Client: The target is a phospholipase from Hyphomicrobiales: MPDTEFVSPHAPEPLPQSPSGRQWWDLNVRSDAERWAGLNRSGPGLDAFITAELERTGLPAGKLALVGFSQGTMMALHVGLRRPQALAGIIGYSGILAGAEHLKGEIKSRPPVFLAHGTMDQVIPVDALVSSVEALAENEVPRSWHVAHGMAHGIDRTGLSLGAEFLQKRLS

The starting nanobody, numbered sequentially along its chain, is: QVQLQESGGGLVQPGGSLRLSCAASGDTSGLLLVGWYRQSPGKQRELVATILRSGRTDHVYSVKGRFTISRENAKNAWYLQMNSLKPEDTGVYYCHAFFKGYRQSWGQGTQVTVSS

Structure prediction before any mutation:
Amino acid sequence: MPDTEFVSPHAPEPLPQSPSGRQWWDLNVRSDAERWAGLNRSGPGLDAFITAELERTGLPAGKLALVGFSQGTMMALHVGLRRPQALAGIIGYSGILAGAEHLKGEIKSRPPVFLAHGTMDQVIPVDALVSSVEALAENEVPRSWHVAHGMAHGIDRTGLSLGAEFLQKRLS
Amino acid sequence: QVQLQESGGGLVQPGGSLRLSCAASGDTSGLLLVGWYRQSPGKQRELVATILRSGRTDHVYSVKGRFTISRENAKNAWYLQMNSLKPEDTGVYYCHAFFKGYRQSWGQGTQVTVSS
């Protein structure tokens, strides 16, 4: 990926556990309704950041991909699927497609999605991979996935390598 | 508790086919996914294919187009159809089931040998 620029937006809210850490919404929020509210509150900021980066670089949407982990996966899926111009692709590590019941009425584009998840993830159980894949399929979003046997909340070497291959194919 | 039993392994020539079966007994409520894994001589056990409780499947690149994971409808059985077999496919094949509440089960394995 030598011709690829990596850009990381700062989340707007500080993490309670770390003075330098940032979050998109309060990490103590656990209900579906609270996740949905946080995504809709924070989503416009990420959307504006993506637009600004496309304008800055002069690149078309199909040359920009999103990569997320945990809460960042929720943000990447929420915003990326609601952009009118399809991005190159979305990688989601250890996250969930939140608010799946709203997606059919709100989806605007169908970039391919690669998801990876550990079977022993106790922060976001692997059930989330299963439900996210189903929601993507119901909305005709191209998807593939990696199940990391025995992994907790993280990214394994295989998941990282498969994600890199996915990006290479999408950004070439 | 769930017990898994693989069958269908054997000796086959390169280019041949085998169909592996995995039968479950016991309580399969809460099943999330099933995987087929293989362990080649001197190597670590590796994932070959997965099937989610919804029936959706994925396969690792090295077997894509040659192997197909599937399930018996509404039954406690899963299959790995293996076509165009190569010597590199030699190994012990295991099925693995993962359930809600972090329950899991491995089968005992079935030997697949691809040799001329």
């Amino acid at each position: 990926m030598p011709d690829t620029e990596f850009v990381s937006p700062h989340a707007p809210e500080p993490l309670p556990q770390s003075p330098s850490g940032r979050q998109w919404w309060d990490l103590n929020v656990r209900s579906d309704a609270e996740r949905w509210a946080g995504l809709n509150r924070s989503g416009p900021g990420l959307d504006a950041f993506i637009t600004a980066e496309l304008e800055r670089t002069g690149l078309p949407a199909g040359k920009l991909a999103l990569v997320g982990f945990s809460q960042g996966t929720m943000m990447a899926l929420h915003v990326g699927l609601r952009r009118p111009q399809a991005l190159a692709g979305i990688i989601g590590y250890s996250g969930i497609l939140a608010g799946a019941e709203h997606l059919k009425g709100e989806i605007k584009s169908r970039p391919p999605v690669f998801l990876a998840h550990g079977t022993m993830d106790q922060v976001i159980p692997v059930d989330a991979l299963v439900s996210s894949v189903e929601a993507l399929a119901e909305n005709e979003v191209p998807r593939s996935w990696h199940v990391a046997h025995g992994m907790a909340h993280g990214i394994d070497r295989t998941g990282l390598s498969l994600g890199a291959e996915f990006l290479q194919k999408r950004l070439s | 508790q769930v017990q898994l039993q693989e069958s269908g392994g054997g000796l086959v020539q390169p280019g041949g086919s085998l169909r592996l079966s995995c039968a479950a007994s016991g309580d399969t409520s809460g099943l999330l996914l099933v995987g087929w894994y293989r362990q080649s001589p001197g190597k670590q056990r590796e994932l070959v294919a997965t099937i989610l409780r919804s029936g959706r499947t994925d396969h690792v690149y090295s077997v894509k187009g040659r192997f197909t994971i599937s399930r018996e409808n509404a039954k406690n059985a899963w299959y790995l159809q293996m076509n165009s077999l190569k010597p590199e496919d030699t190994g012990v094949y295991y099925c693995h089931a993962f359930f809600k509440g972090y329950r899991q089960s491995w089968g005992q394995g079935t030997q697949v040998t691809v040799s001329s």

Consultant: All structures and outcomes here are computed predictions, not measurements.

Client: The first round is L52Y in the binder's CDR2, where leucine rests against the target's V130, V133 and W145. How does it fare?

Consultant: It ranks far lower than the starting design, which remains the parent, the design each mutation builds on. No reliable binding pose emerges. Tyrosine is probably too bulky for this hydrophobic patch.

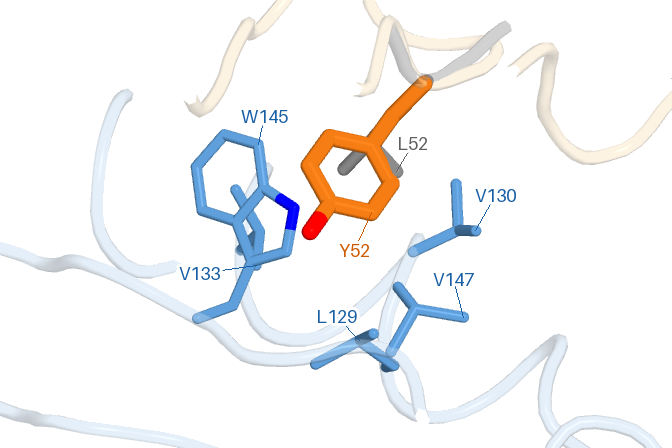
L52Y laid onto the parent's pose near the target's V130, V133 and W145, with the old side chain gray, the new one orange and target residues blue. Only one of the repeated predictions is pictured each time, with dashes for its possible hydrogen bonds; a bond that most other predictions lack is treated as absent in the text.

Client: What about D58V? This CDR2 aspartate touches the target's W145 and hydrogen-bonds to its backbone.

Consultant: That ranks far lower, and the binder cannot be placed with confidence. Valine's side chain cannot form the hydrogen bond, which likely matters.

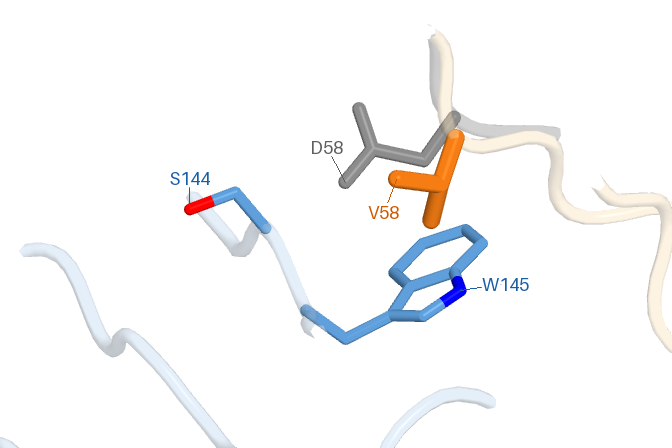
D58V overlaid on the parent's pose, beside target residues S144 and W145.

Client: In CDR3, Q104 only grazes the target's M120 and H149. What does Q104T do?

Consultant: The variant ranks lower. Its pose is uncertain, and such faint original contacts do little to explain the drop.

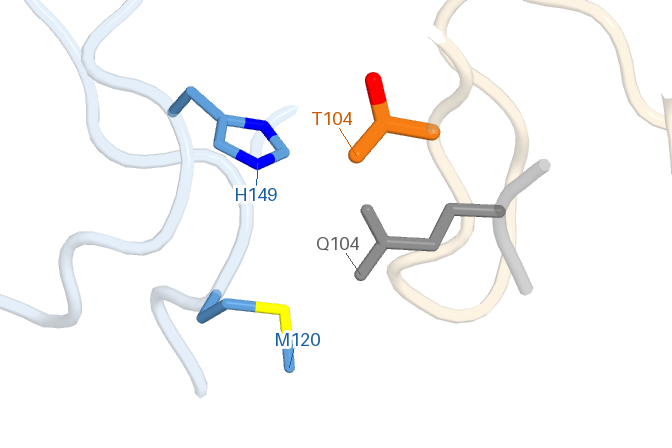
Q104T with the target's M120 and H149.

Client: And R53N, at a CDR2 arginine that just brushes the target's V130?

Consultant: The ranking is about the same, so the parent stays. Asparagine brushes V130 too, suggesting that this position contributes little.

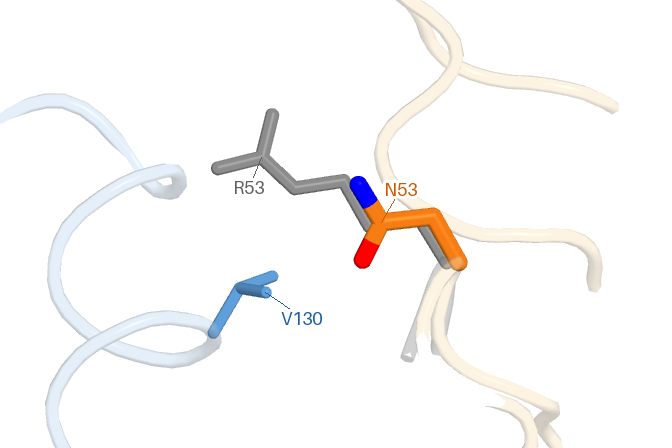
R53N beside the target's V130.

Client: L52K replaces the leucine lying against the target's V130, V133 and W145. What happens?

Consultant: It ranks far lower, with no dependable pose. Burying lysine's charge among nonpolar side chains is probably costly, because it must shed water without gaining a partner.

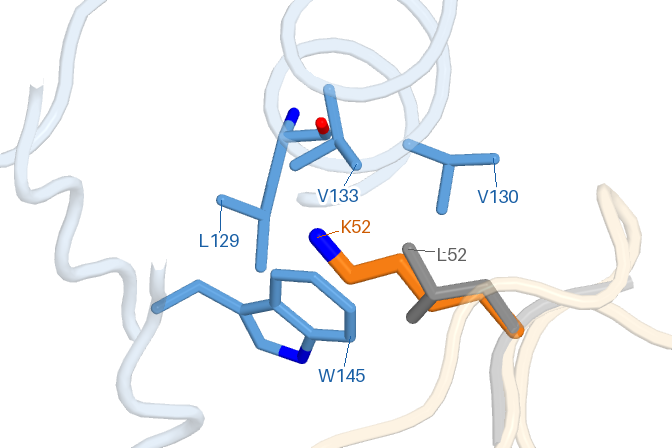
L52K placed on the parent's pose, near target residues V130, V133 and W145.

Client: In CDR1, L32 leans on the target's D127. How does L32N compare?

Consultant: This one ranks lower, and its placement is unclear. A polar amide might seem a natural neighbour for aspartate, but leucine's larger nonpolar surface may fit this spot better.

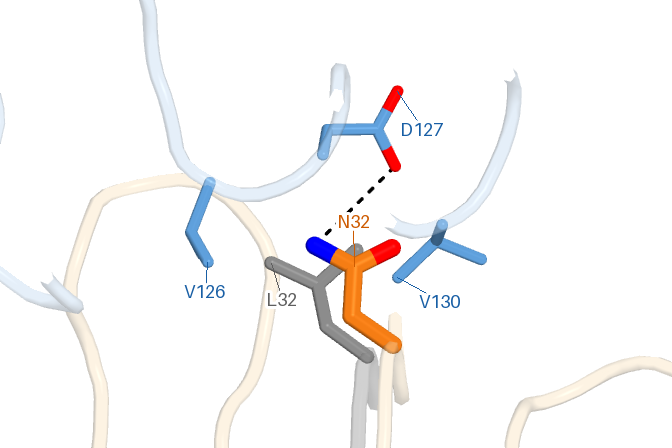
L32N with target residues V126, D127 and V130.

Client: Y102 in CDR3 contacts the target's M120 and Q122 and hydrogen-bonds to the D121 backbone. What comes of Y102A?

Consultant: Alanine ranks far lower and yields no trustworthy pose. A methyl group can replace neither the ring nor its hydroxyl, so an anchor is probably lost.

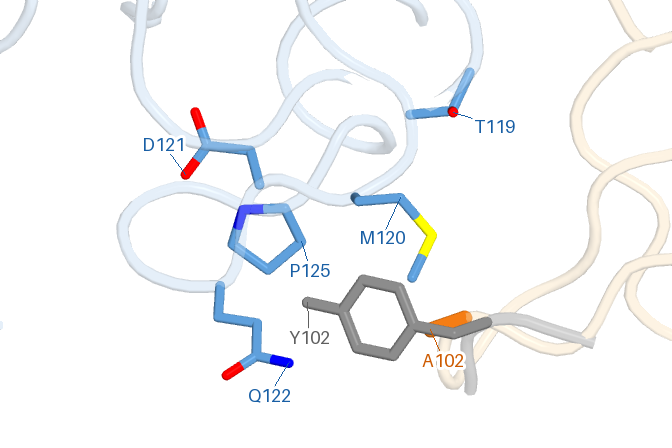
Y102A by the target's M120, D121 and Q122.

Client: Next is Q104E, at the glutamine that skims the target's M120 and H149.

Consultant: It ranks far higher and becomes the parent. E104 hydrogen-bonds to H149, and the binder's R56 gains contact with the target's V133. Glutamate keeps glutamine's reach, which threonine lacks, and its negative charge may suit histidine, especially if that ring is partly protonated.

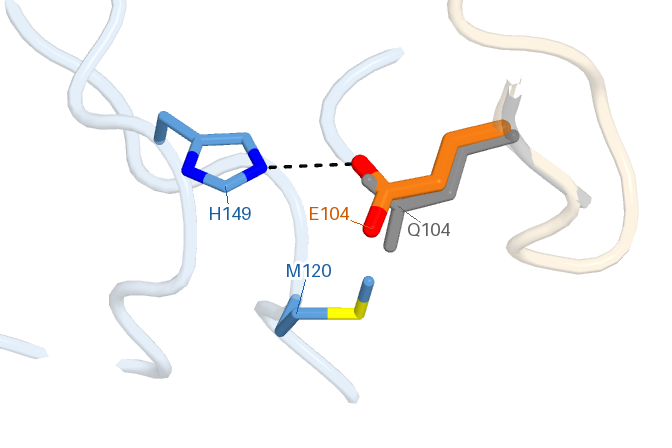
Q104E with target residues M120 and H149.

Client: On that parent, what about F98Q? This CDR3 phenylalanine sits against the target's T119, M120 and V126.

Consultant: The design ranks higher, so the parent now carries Q104E+F98Q. Of those contacts, Q98 keeps only T119. Meanwhile the binder's S54 and R56 settle against the target's E134, and R56 leaves V133. Removing the rigid ring may let CDR2 seat better, though the contacts alone do not establish that.

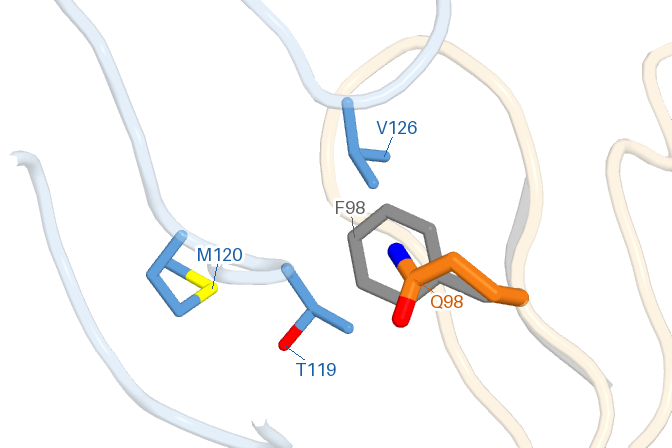
F98Q among the target's T119, M120 and V126.

Client: L52Y comes up on this parent too, with leucine still against the target's V130, V133 and W145. What is the result?

Consultant: Again it ranks far lower and lacks a convincing pose. The CDR3 mutations apparently make no room for tyrosine here.

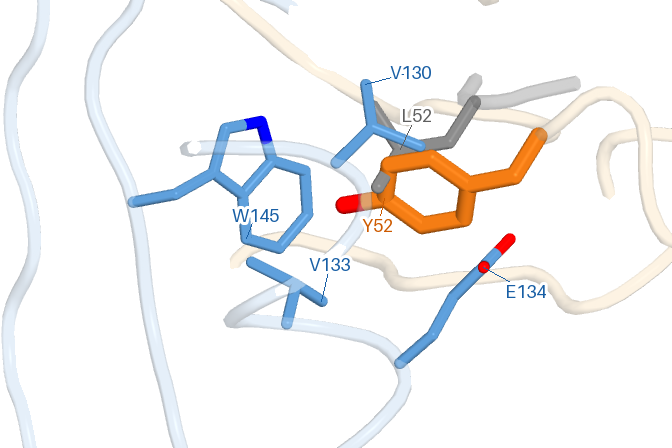
L52Y near target residues V130, V133, E134 and W145.

Client: How about L32I, at the leucine touching the target's D127?

Consultant: It ranks roughly level and is not carried forward. Isoleucine keeps D127 and adds the target's V126. Elsewhere, the binder's R53 forms a salt bridge with D127, and its L47 and R56 reach the target's V147 and V133, respectively. However, the binder's S54 loses its hydrogen bond to the target's E134, and both S54 and R56 lose packing there. The gains and losses plausibly cancel.

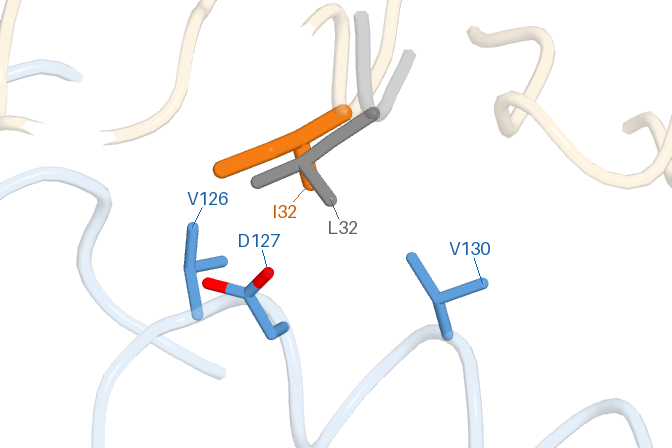
L32I beside the target's V126, D127 and V130.

Client: T50 in CDR2 hydrogen-bonds to the target's W145 and touches V147. Where does T50Q land?

Consultant: It ranks far lower than the parent. Glutamine preserves both contacts, but the binder's L52 loses the target's V130, while its D58 loses S144 and the bond to the W145 backbone. The longer side chain seems to push its neighbours off the target.

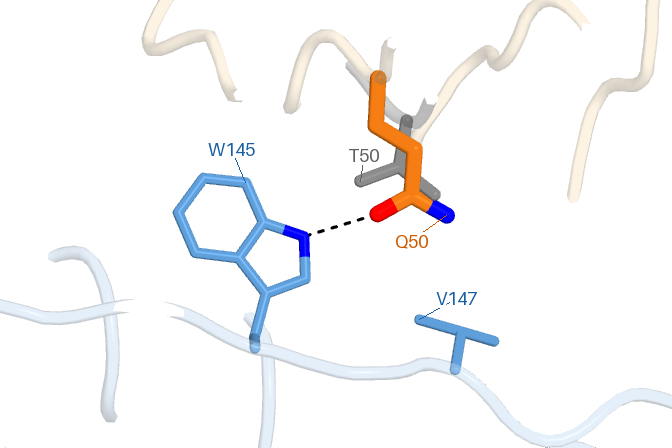
T50Q with the target's W145 and V147.

Client: And T50N, replacing the same threonine at the target's W145 and V147?

Consultant: Asparagine also ranks far lower. The hydrogen bond to W145 survives, but the V147 contact goes. Threonine's methyl group may supply packing that an amide of this length cannot.

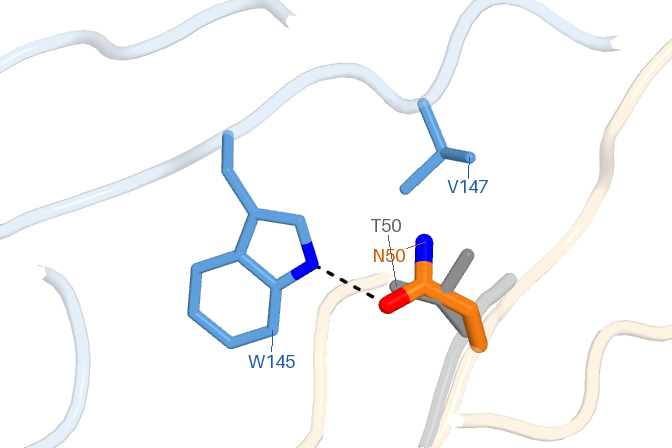
T50N next to target residues W145 and V147.

Client: E104Q restores the original residue where glutamate hydrogen-bonds to the target's H149. What follows?

Consultant: The reversion ranks lower, so glutamate stays. Glutamine also bonds to H149 here, although the binder's R56 loses packing against the target's E134. This suggests that glutamate's advantage lies in its charge, beyond simply having a hydrogen bond.

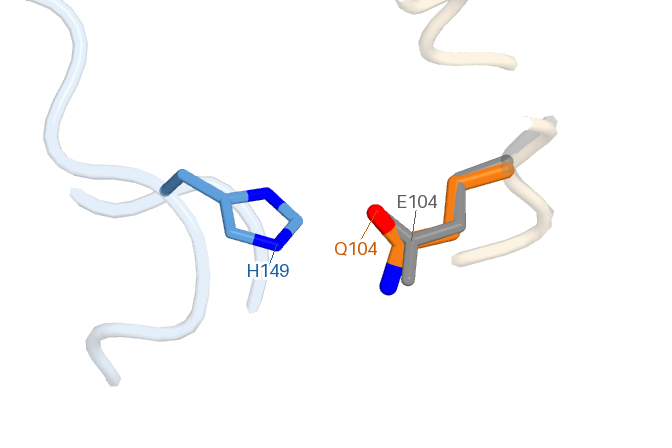
E104Q beside the target's H149.

Client: What does T50I do, given threonine's bond to the target's W145 and its contact with V147?

Consultant: It ranks far lower. Isoleucine touches both residues but makes no hydrogen bond. Taken together, the rounds at this position suggest a need for both bonding and packing from a small side chain.

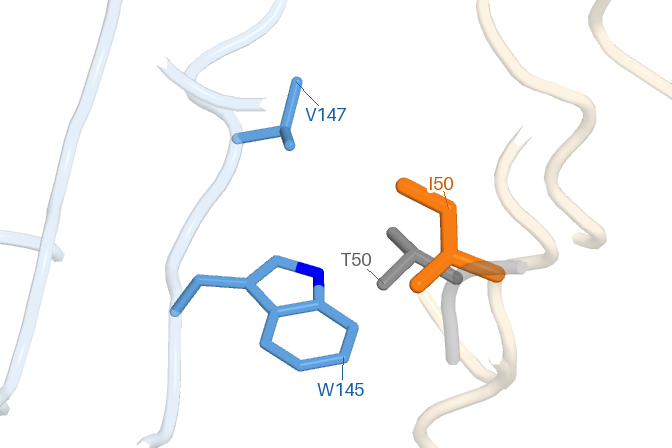
T50I with target residues W145 and V147.

Client: In this parent, D58 lies against the target's S144 and W145 and bonds to the W145 backbone. How does D58I do?

Consultant: Isoleucine ranks lower. It retains the packing but loses the backbone bond, and the binder's T50 loses its own bond to W145. As with valine, nonpolar contact seems a poor substitute for a hydrogen-bonding group.

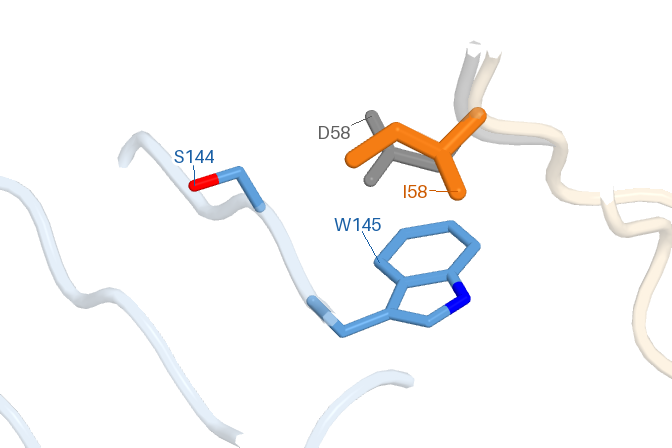
D58I by the target's S144 and W145.

Client: What about L52A, at the leucine that meets the target's V130, V133 and W145?

Consultant: The variant ranks far lower, and its pose cannot be trusted. Alanine is nonpolar but probably too short to reach across these residues, leaving the patch unfilled.

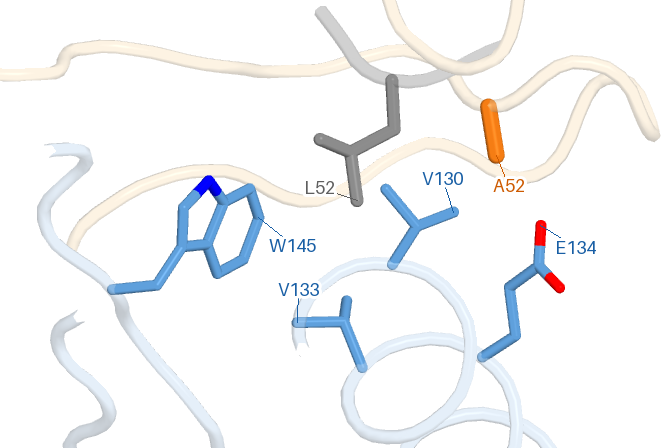
L52A near the target's V130, V133, E134 and W145.

Client: And D58N, at the aspartate touching the target's S144 and W145 and bonded to the W145 backbone?

Consultant: The ranking hardly moves, and the parent is kept. Asparagine holds the backbone bond and the W145 packing, though not S144. The binder's L32 gains the target's V130, while the binder's S54 and R56 lose packing on E134. The hydrogen bond therefore appears to matter more than the charge at position 58.

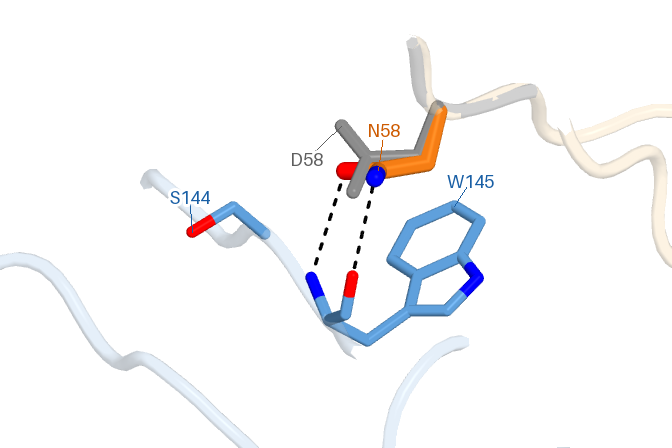
D58N beside target residues S144 and W145.

Client: Which design is best overall?

Consultant: The one carrying F98Q+Q104E, which ranks far higher than the start and has a confidently predicted interface: QVQLQESGGGLVQPGGSLRLSCAASGDTSGLLLVGWYRQSPGKQRELVATILRSGRTDHVYSVKGRFTISRENAKNAWYLQMNSLKPEDTGVYYCHAQFKGYRESWGQGTQVTVSS

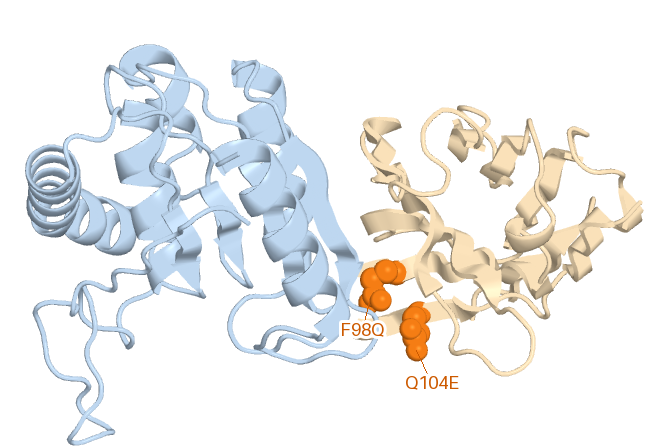
The whole final complex, with the target pale blue, the binder pale orange and the side chains from F98Q+Q104E as orange spheres.

Client: So what does this target want from a binder?

Consultant: In CDR2, the predictions favor a medium-sized nonpolar side chain at position 52, where leucine covers the target's V130, V133 and W145. They favor threonine at 50, which both bonds to the target's W145 and touches V147, and aspartate or asparagine at 58 to hold the W145 backbone.

In CDR3, they favor tyrosine at 102 against the target's loop from M120 to Q122, glutamate at 104 facing H149, and glutamine over phenylalanine at 98. Binder position 32 accepts leucine or isoleucine, and 53 tolerates asparagine in place of arginine.

By the same predictions, the binder should avoid a bulky, charged or tiny residue at 52, an amide or isoleucine at 50, and a nonpolar side chain at 58. Asparagine at 32, alanine at 102 and threonine at 104 are also disfavored.